# Mutating a minibinder against a Tol-Pal-associated acyl-CoA thioesterase

The target is the Tol-Pal system-associated acyl-CoA thioesterase from Oceanospirillaceae.

Target sequence: MFAWQQRVYIEDTDMGGIVYYANYLKFMERARTEWLRQLGFSQQVLSEQDCLFVVQSLQLDYQRSARLDDELRITVQVQKLGRASMTIEQQVFNGEQLLCQGTVRVACIQSNGKPRSMPSDIQQALQAECSADSTSKETL

Starting binder, 65 residues: GESSVTEELSAEFLEEMLRHARRAKGRGPEAEARYYREMAELAAKLGLDVPVVLLLALLFFNIRQ

Folding the sequences together gives this model.
């Protein structure tokens, strides 16, 4: 399961040195960006294919606050893969402590805003990711 | 404490956000600030979580390069 590590900087916090809850979306987006990069799909590659992944829906559960200088681990796991969208489970940890859990549905759109199906190379790589995760979950 | 946020963005809202971002892109910090203000006003009118929508608007603004 992919995870991205990020330190909380001053710019990420409010006046109390606490991560403002909406900023978890920023960390989650960075984690998704780096997850796609390691699969071979940098932002430049996606741009060349006129493929933008945008958040279409989300559900976030906030358990605890992150604070300045915390080192966070943000996970990325595909729960459901469609032709033009995917549902991604993401969790934010500080050590073993769960801070935030999110379910994010992202849709593939063109730069003109029109929906599109994912390019076939992206779809194939994401399908392989889903198969590996499903095999792990089914070995009880 | 804080518990949860759930948002579903319509295709029409996403298209509007993109249109506003295009209008502001490359036109300096004042135009960018207007984009965020306009998206916040629209989100508030539609009963959406404004801080969440503003974060999405920020991410959307930068997606085009």
């Amino acid at each position: 399961m992919f995870a991205w590590q990020q330190r909380v900087y001053i710019e990420d916090t409010d006046m109390g040195g606490i991560v403002y809850y909406a900023n978890y979306l920023k960390f989650m987006e960075r984690a998704r960006t780096e997850w796609l990069r390691q699969l071979g799909f940098s932002q430049q590659v996606l741009s060349e294919q006129d493929c933008l992944f945008v958040v279409q829906s989300l559900q976030l559960d906030y358990q605890r606050s992150a604070r300045l200088d915390d080192e966070l681990r943000i996970t990325v796991q595909v729960q459901k893969l469609g032709r033009a969208s995917m549902t991604i489970e993401q969790q934010v940890f500080n050590g073993e402590q769960l801070l935030c859990q999110g379910t994010v549905r992202v849709a593939c759109i063109q730069s003109n805003g029109k929906p599109r199906s994912m390019p076939s190379d992206i779809q194939q790589a994401l399908q392989a990711e889903c198969s590996a995760d499903s095999t792990s979950k089914e070995t009880l | 404490g804080e518990s949860s946020v759930t948002e579903e963005l319509s295709a029409e809202f996403l298209e509007e956000m993109l249109r506003h971002a295009r209008r502001a892109k490359g036109r300096g910090p004042e135009a960018e600030a207007r984009y965020y203000r306009e998206m916040a006003e629209l989100a508030a009118k539609l009963g959406l979580d404004v801080p969440v929508v503003l974060l999405l608007a920020l991410l959307f603004f930068n997606i085009r390069q």

The site has two main parts. One is an exposed strand edge, from target Gln56 to Tyr62, which pairs with the binder's first strand through backbone hydrogen bonds. The other is the adjoining surface, where the binder's third helix lies between a target helix (Tyr21, Ala22, Leu25, Lys26, Glu29) and nonpolar side chains of the target strand (Leu52, Val54, Val55, Leu58). The binder's first helix also reaches a target loop at Ser111 and Asn112.

All structures and effects described here are model predictions, and none has been checked by experiment. Every mutation is in the binder, and each mutant is compared with the parent sequence, meaning the best design up to that point.

## E7V

Binder Glu7 sits in the pairing strand, where it shares a backbone hydrogen bond with target Leu58 and rests against that residue. The predicted effect of valine is strongly positive, and this mutant becomes the parent sequence.

Val7 keeps both interactions. It probably wins because a compact, nonpolar, strand-favoring residue is a better neighbor for leucine than a carboxylate is. The gain comes even though binder Glu8 loses its salt bridge to target Arg105 and binder Val52 loses contact with target Leu25.

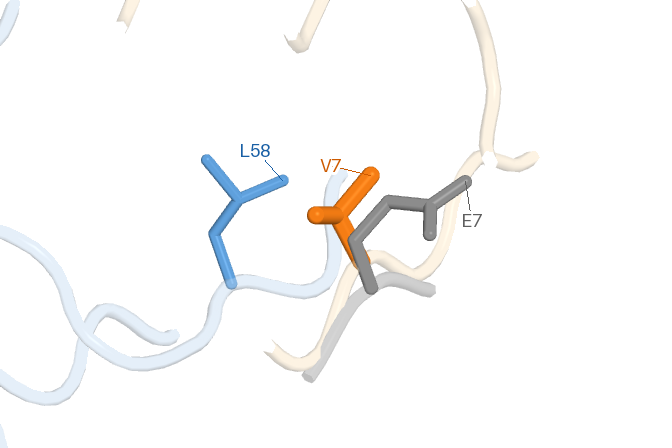
E7V beside target Leu58, with the old side chain in gray, the new one in orange and target residues in blue. The close-ups each come from a single predicted structure, whose polar contacts are dashed; the text counts only contacts that most of the models share.

## L9F

Further along the strand, binder Leu9 makes a backbone hydrogen bond with target Gln56. Phenylalanine has a negative predicted effect, so leucine stays.

The hydrogen bond survives, and both Phe9 and binder Leu14 gain contact with target Gln56. These contacts do not explain the decline, but they show that touching more of the target need not improve a design.

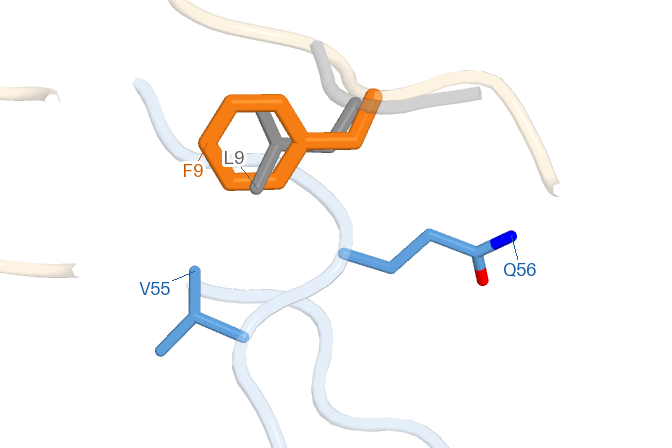
L9F with target Val55 and Gln56.

## V7W

This mutation puts tryptophan in place of binder Val7, which pairs with and leans against target Leu58. The predicted effect is strongly negative, and valine is kept.

The binder can no longer be placed reliably on the target. A plausible reading is that the indole ring is too large to fit while the two backbones stay close enough to pair.

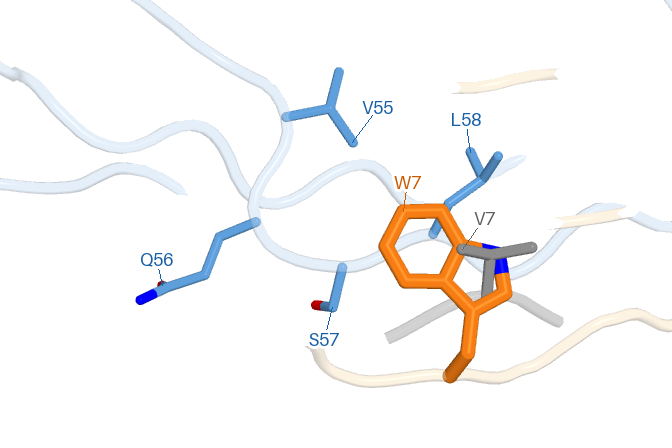
V7W alongside target Val55, Gln56, Ser57 and Leu58.

## L9R and L58A

Binder Leu9 pairs with target Gln56, while the binder's own Leu58, in the third helix, has no consistent target contact. Together the mutations have a strongly negative predicted effect and are dropped.

No dependable binding arrangement emerges. Arginine may be unwelcome on the strand, or alanine may remove support within the binder's fold, but this mutant cannot separate the two.

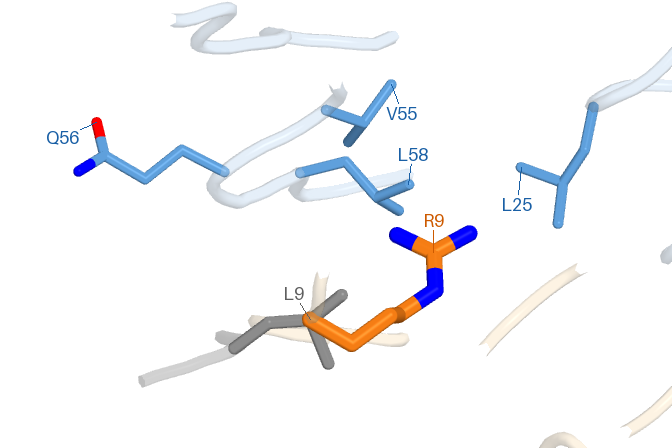
L9R with target Leu25, Val55, Gln56 and Leu58.

## T6F

Binder Thr6, in the strand, only grazes target Leu58 and Gln59. With phenylalanine the predicted effect is neutral, and the parent sequence stands.

Phe6 settles against target Gln59, while binder Val7 loses its packing against target Leu58. The gain and loss may simply cancel.

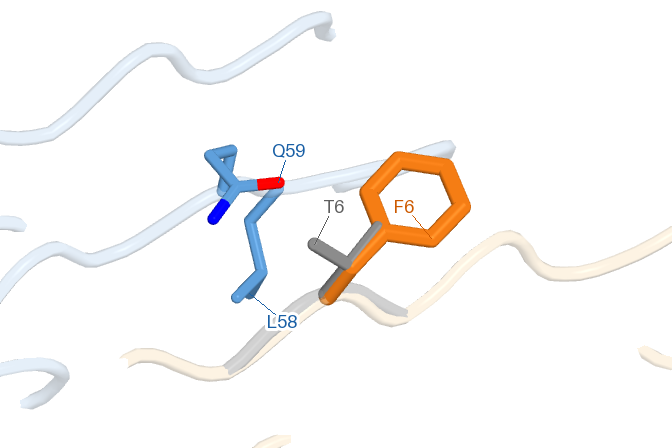
T6F near target Leu58 and Gln59.

## R22V

From the first helix, binder Arg22 donates a hydrogen bond to the backbone of target Ser111. Valine makes essentially no predicted difference and is not adopted.

Val22 has no lasting contact with the target, and binder Val52 picks up one with target Tyr21. The arginine's bond appears dispensable, perhaps because water can satisfy the same backbone group.

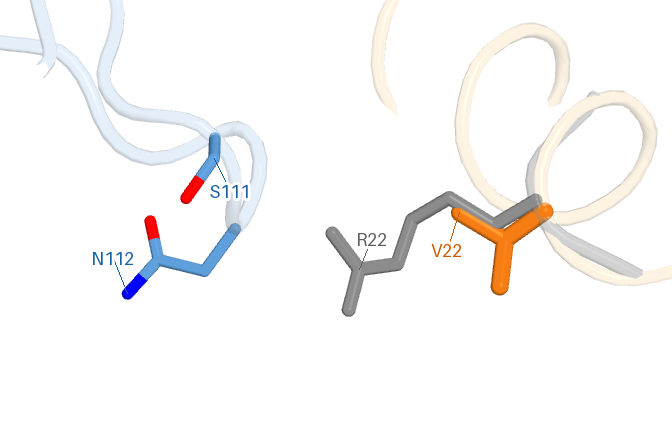
R22V beside target Ser111 and Asn112.

## P51I

Binder Pro51, at the start of the third helix, nestles against target Tyr20 and Tyr21. Changing it to isoleucine gives a strongly negative predicted effect, so proline remains.

Ile51 holds target Tyr21 but loses Tyr20, and binder Asp49 no longer packs against Tyr21. New contacts from binder Leu14 to target Val54 and Gln56 do not compensate. Proline's compact ring probably suits both the aromatic surface and the first turn of a helix.

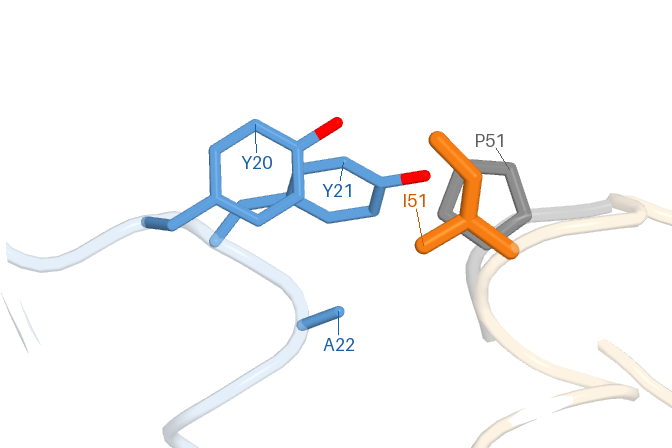
P51I with target Tyr20, Tyr21 and Ala22.

## E2T and P51F

Binder Glu2, in the N-terminal loop, brushes target Tyr62 and Gln63, while binder Pro51 lies against target Tyr20 and Tyr21. For this pair the predicted effect is strongly negative, and neither mutation is kept.

Thr2 stays marginal, and Phe51 only skims target Tyr21 and Ala22. Contact with target Leu25 passes from binder Leu56 to Val52, suggesting a shifted helix. Given P51I, losing proline is the likelier cause, although E2T is not tested alone.

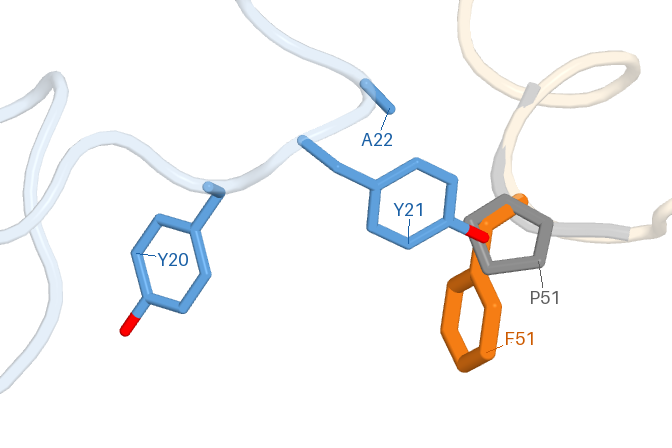
P51F with target Tyr20, Tyr21 and Ala22.

## V5E and L55Q

Binder Val5, in the strand, contacts target Tyr21 and Tyr62 and pairs with the backbone of target Leu60. Binder Leu55, in the third helix, lies along target Lys26. The double mutation has a strongly negative predicted effect and is discarded.

The binder's placement becomes too uncertain to read contacts from. Both main parts of the interface receive a polar group that is costly to bury, which could explain the result, though either mutation might dominate.

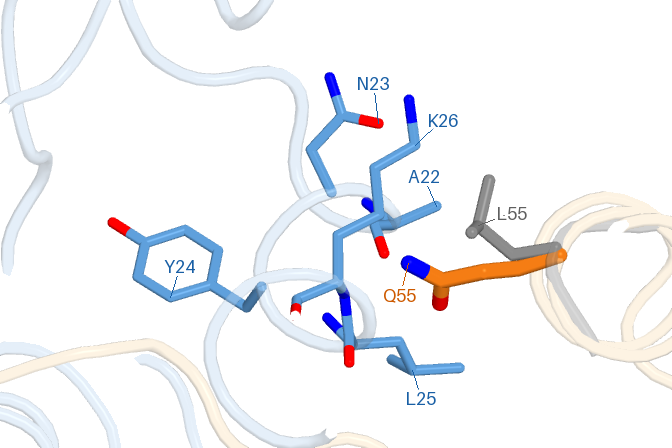
L55Q, laid onto the parent's pose, with target Ala22 through Lys26.

## E8L and L9M

In the strand, binder Glu8 rests on target Ser57 and binder Leu9 pairs with target Gln56. The predicted effect of replacing both is strongly negative, leaving the parent sequence unchanged.

Met9 retains the backbone bond, Leu8 makes only glancing contact with target Gln56 and Ser57, and binder Val52 regains target Leu25. Leucine may be a poor match for those polar neighbors, but such modest contact changes hardly account for so large a drop.

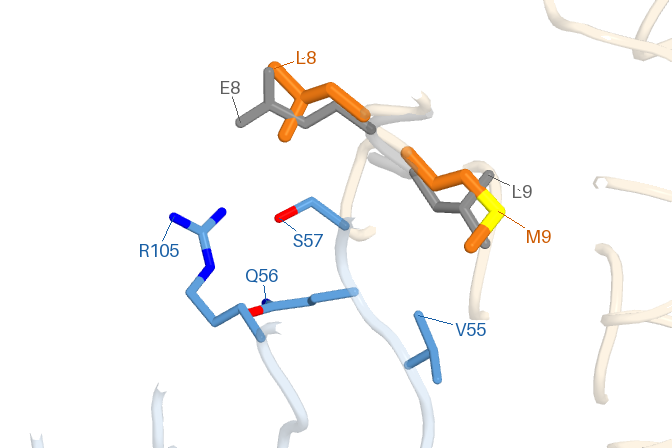
E8L and L9M with target Val55, Gln56, Ser57 and Arg105.

## R64H

Binder Arg64, in the C-terminal loop, lightly touches target Ser47 and Leu52. Histidine is predicted to be neutral and is not carried forward.

His64 makes firmer contact with target Leu52, but apparently that adds little at the rim of the site.

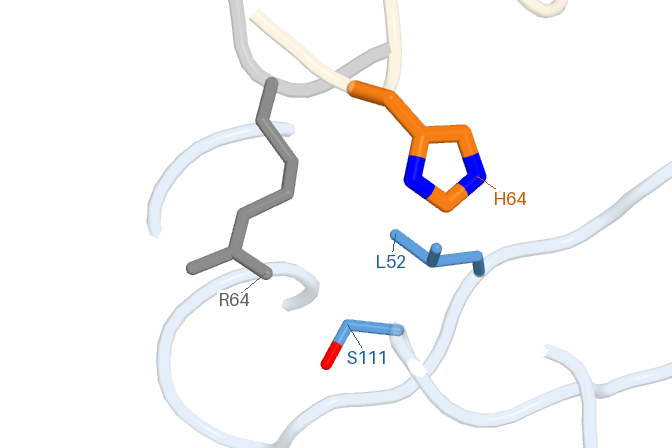
R64H near target Leu52 and Ser111, with the old binder laid onto the new pose.

## R64L

The same binder Arg64, with its faint contacts to target Ser47 and Leu52, now becomes leucine. The predicted effect is positive, and R64L joins E7V in the parent sequence.

Leu64 merely grazes target Ser111, so direct contacts do not explain the gain. Charge removal alone is also a doubtful explanation, since mostly uncharged histidine brings no benefit.

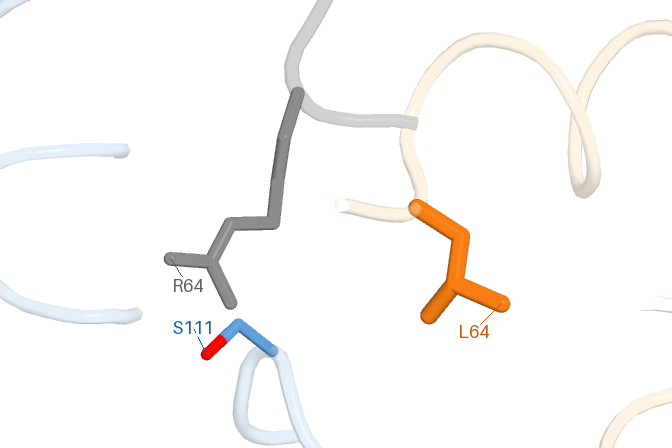
R64L near target Ser111, with the old binder laid onto the new pose.

## E2P and I63K

In this parent, binder Glu2 has no persistent target contact, and binder Ile63, at the end of the third helix, sits against target Leu52. The pair has a positive predicted effect, and both mutations enter the parent sequence.

Pro2 meets target Tyr21. Lys63 keeps the contact with target Leu52 while adding a salt bridge to target Glu29 and a hydrogen bond to the backbone of target Phe53. Lysine plausibly does two jobs, with its hydrocarbon stem covering leucine and its charged tip reaching polar partners. Since both mutations add contacts, neither can take sole credit.

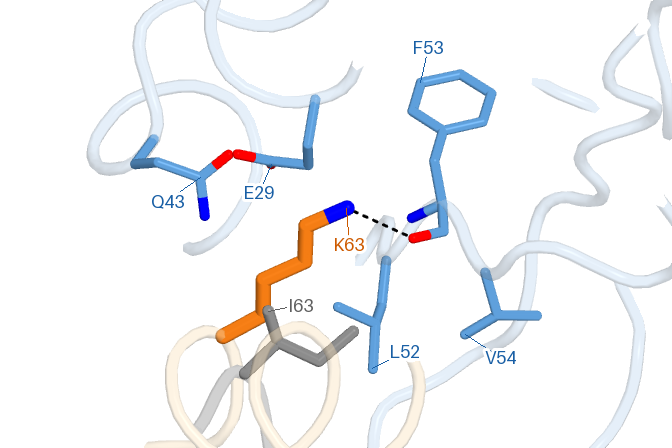
I63K with target Glu29, Gln43, Leu52, Phe53 and Val54.

## V7L and L18T

Binder Val7 pairs with and rests against target Leu58, while binder Leu18, in the first helix, contacts target Asn112. The combined predicted effect is neutral, so the parent sequence is retained.

Leu7 preserves valine's interactions, and Thr18 touches target Asn112 and Gly113. Target Leu58 gains binder Val5 but loses binder Val52 and Leu56. Binder Leu9 engages target Gln56 more closely as binder Glu8 leaves target Ser57. This looks like an even trade, and suggests that position 7 can accommodate another medium-sized aliphatic residue.

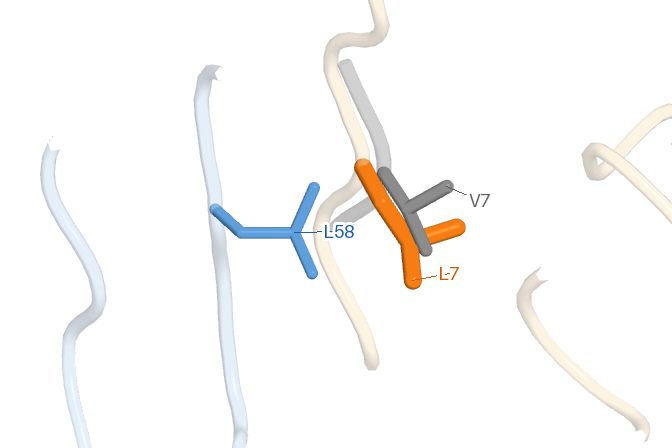
V7L beside target Leu58.

## L18I and L64S

Binder Leu18 lies against target Asn112, and binder Leu64 now just brushes target Leu52. Mutating both leaves the prediction about unchanged, and neither is adopted.

Ile18 moves to target Ile109 and Gly113, while Ser64 makes no stable contact. Unless the mutations offset each other, position 64 does not specifically need leucine.

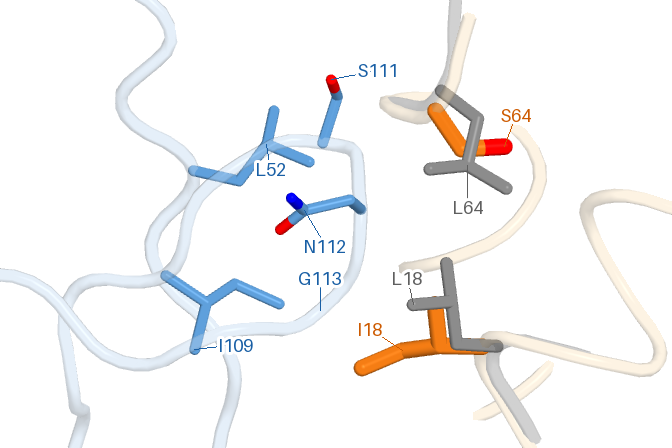
L18I and L64S with target Leu52, Ile109, Ser111, Asn112 and Gly113.

## A21G and L58E

Neither binder Ala21, in the first helix, nor binder Leu58, in the third, consistently touches the target. The predicted effect is neutral, and the parent sequence stays.

Gly21 remains out of contact, and Glu58 comes just within reach of target Lys26 without forming a salt bridge. Both positions seem peripheral. This tolerance hints that L9R is the larger problem in the L9R and L58A mutant, although alanine and glutamate need not behave alike.

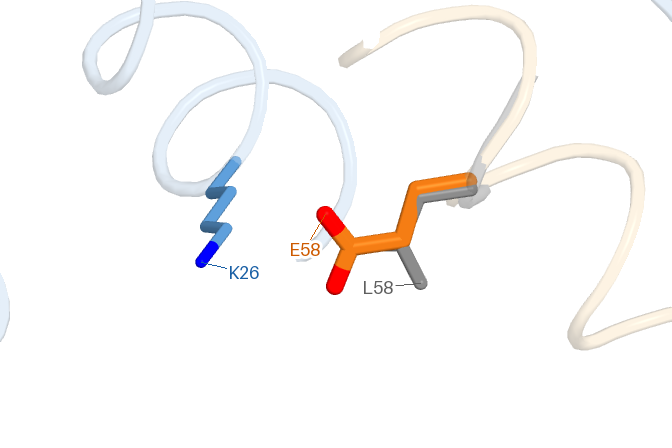
L58E near target Lys26.

## E8P and L9I

Binder Glu8 contacts target Ser57, next to the backbone bond between binder Leu9 and target Gln56. Here the predicted effect is negative, and the mutant is set aside.

Ile9 keeps that bond and adds packing against target Gln56, while Pro8 only skims target Gln56 and Ser57. Proline's constrained backbone may distort the strand, but the isoleucine could also contribute.

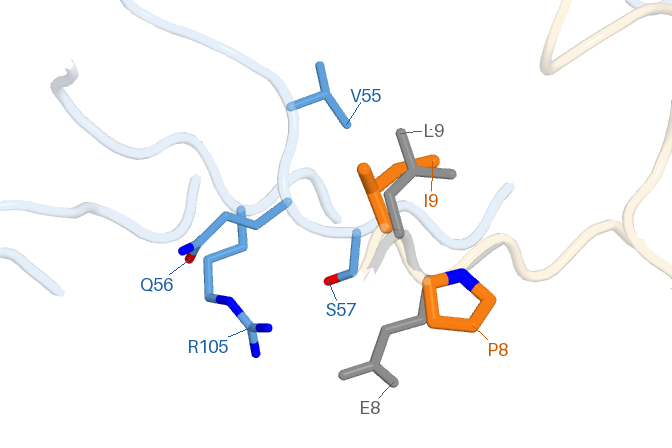
E8P and L9I with target Val55, Gln56, Ser57 and Arg105.

## E2P, E7V, I63K and R64L together

The best design of the series carries these four mutations. It ranks far above the start, and its interface is predicted with confidence.

Final sequence: GPSSVTVELSAEFLEEMLRHARRAKGRGPEAEARYYREMAELAAKLGLDVPVVLLLALLFFNKLQ

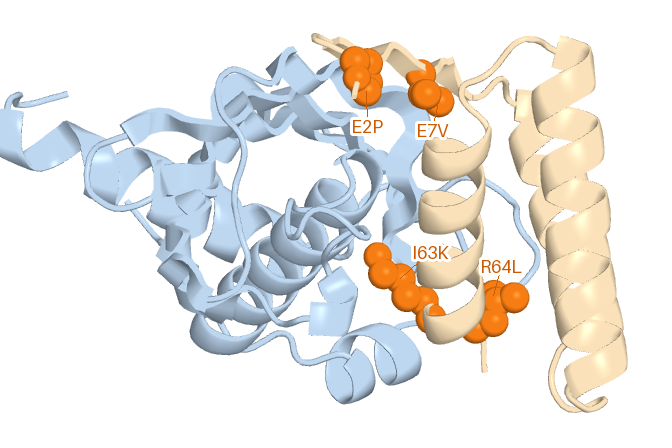
The whole final complex, with the target in pale blue, the binder in pale orange and side chains that differ from the start as orange spheres.

## What this target wants from a binder

The predictions favor a binder strand whose positions 3, 5, 7 and 9 pair with the backbones of target Tyr62, Leu60, Leu58 and Gln56. Position 7 gives the clearest lesson: a modest aliphatic side chain beside target Leu58 does far better than glutamate or tryptophan. Binder Glu8 and Leu9 are best kept, since every mutant that changes Leu9, alone or with another residue, fares worse.

In the third helix, the predictions favor binder Pro51 against target Tyr20 and Tyr21, followed by a nonpolar face of Val52, Leu55, Leu56, Leu59 and Phe60, though most of that face is supported by modelled contacts alone. Binder Lys63, reaching target Glu29, is favored together with Pro2. Leucine improves on arginine at position 64 for unclear reasons, and positions 6, 18, 21 and 22 appear tolerant.

The changes to avoid, according to the predictions, are aromatic bulk at binder positions 7 and 9, replacing Pro51 with a larger hydrophobic residue, and making Val5 and Leu55 polar together.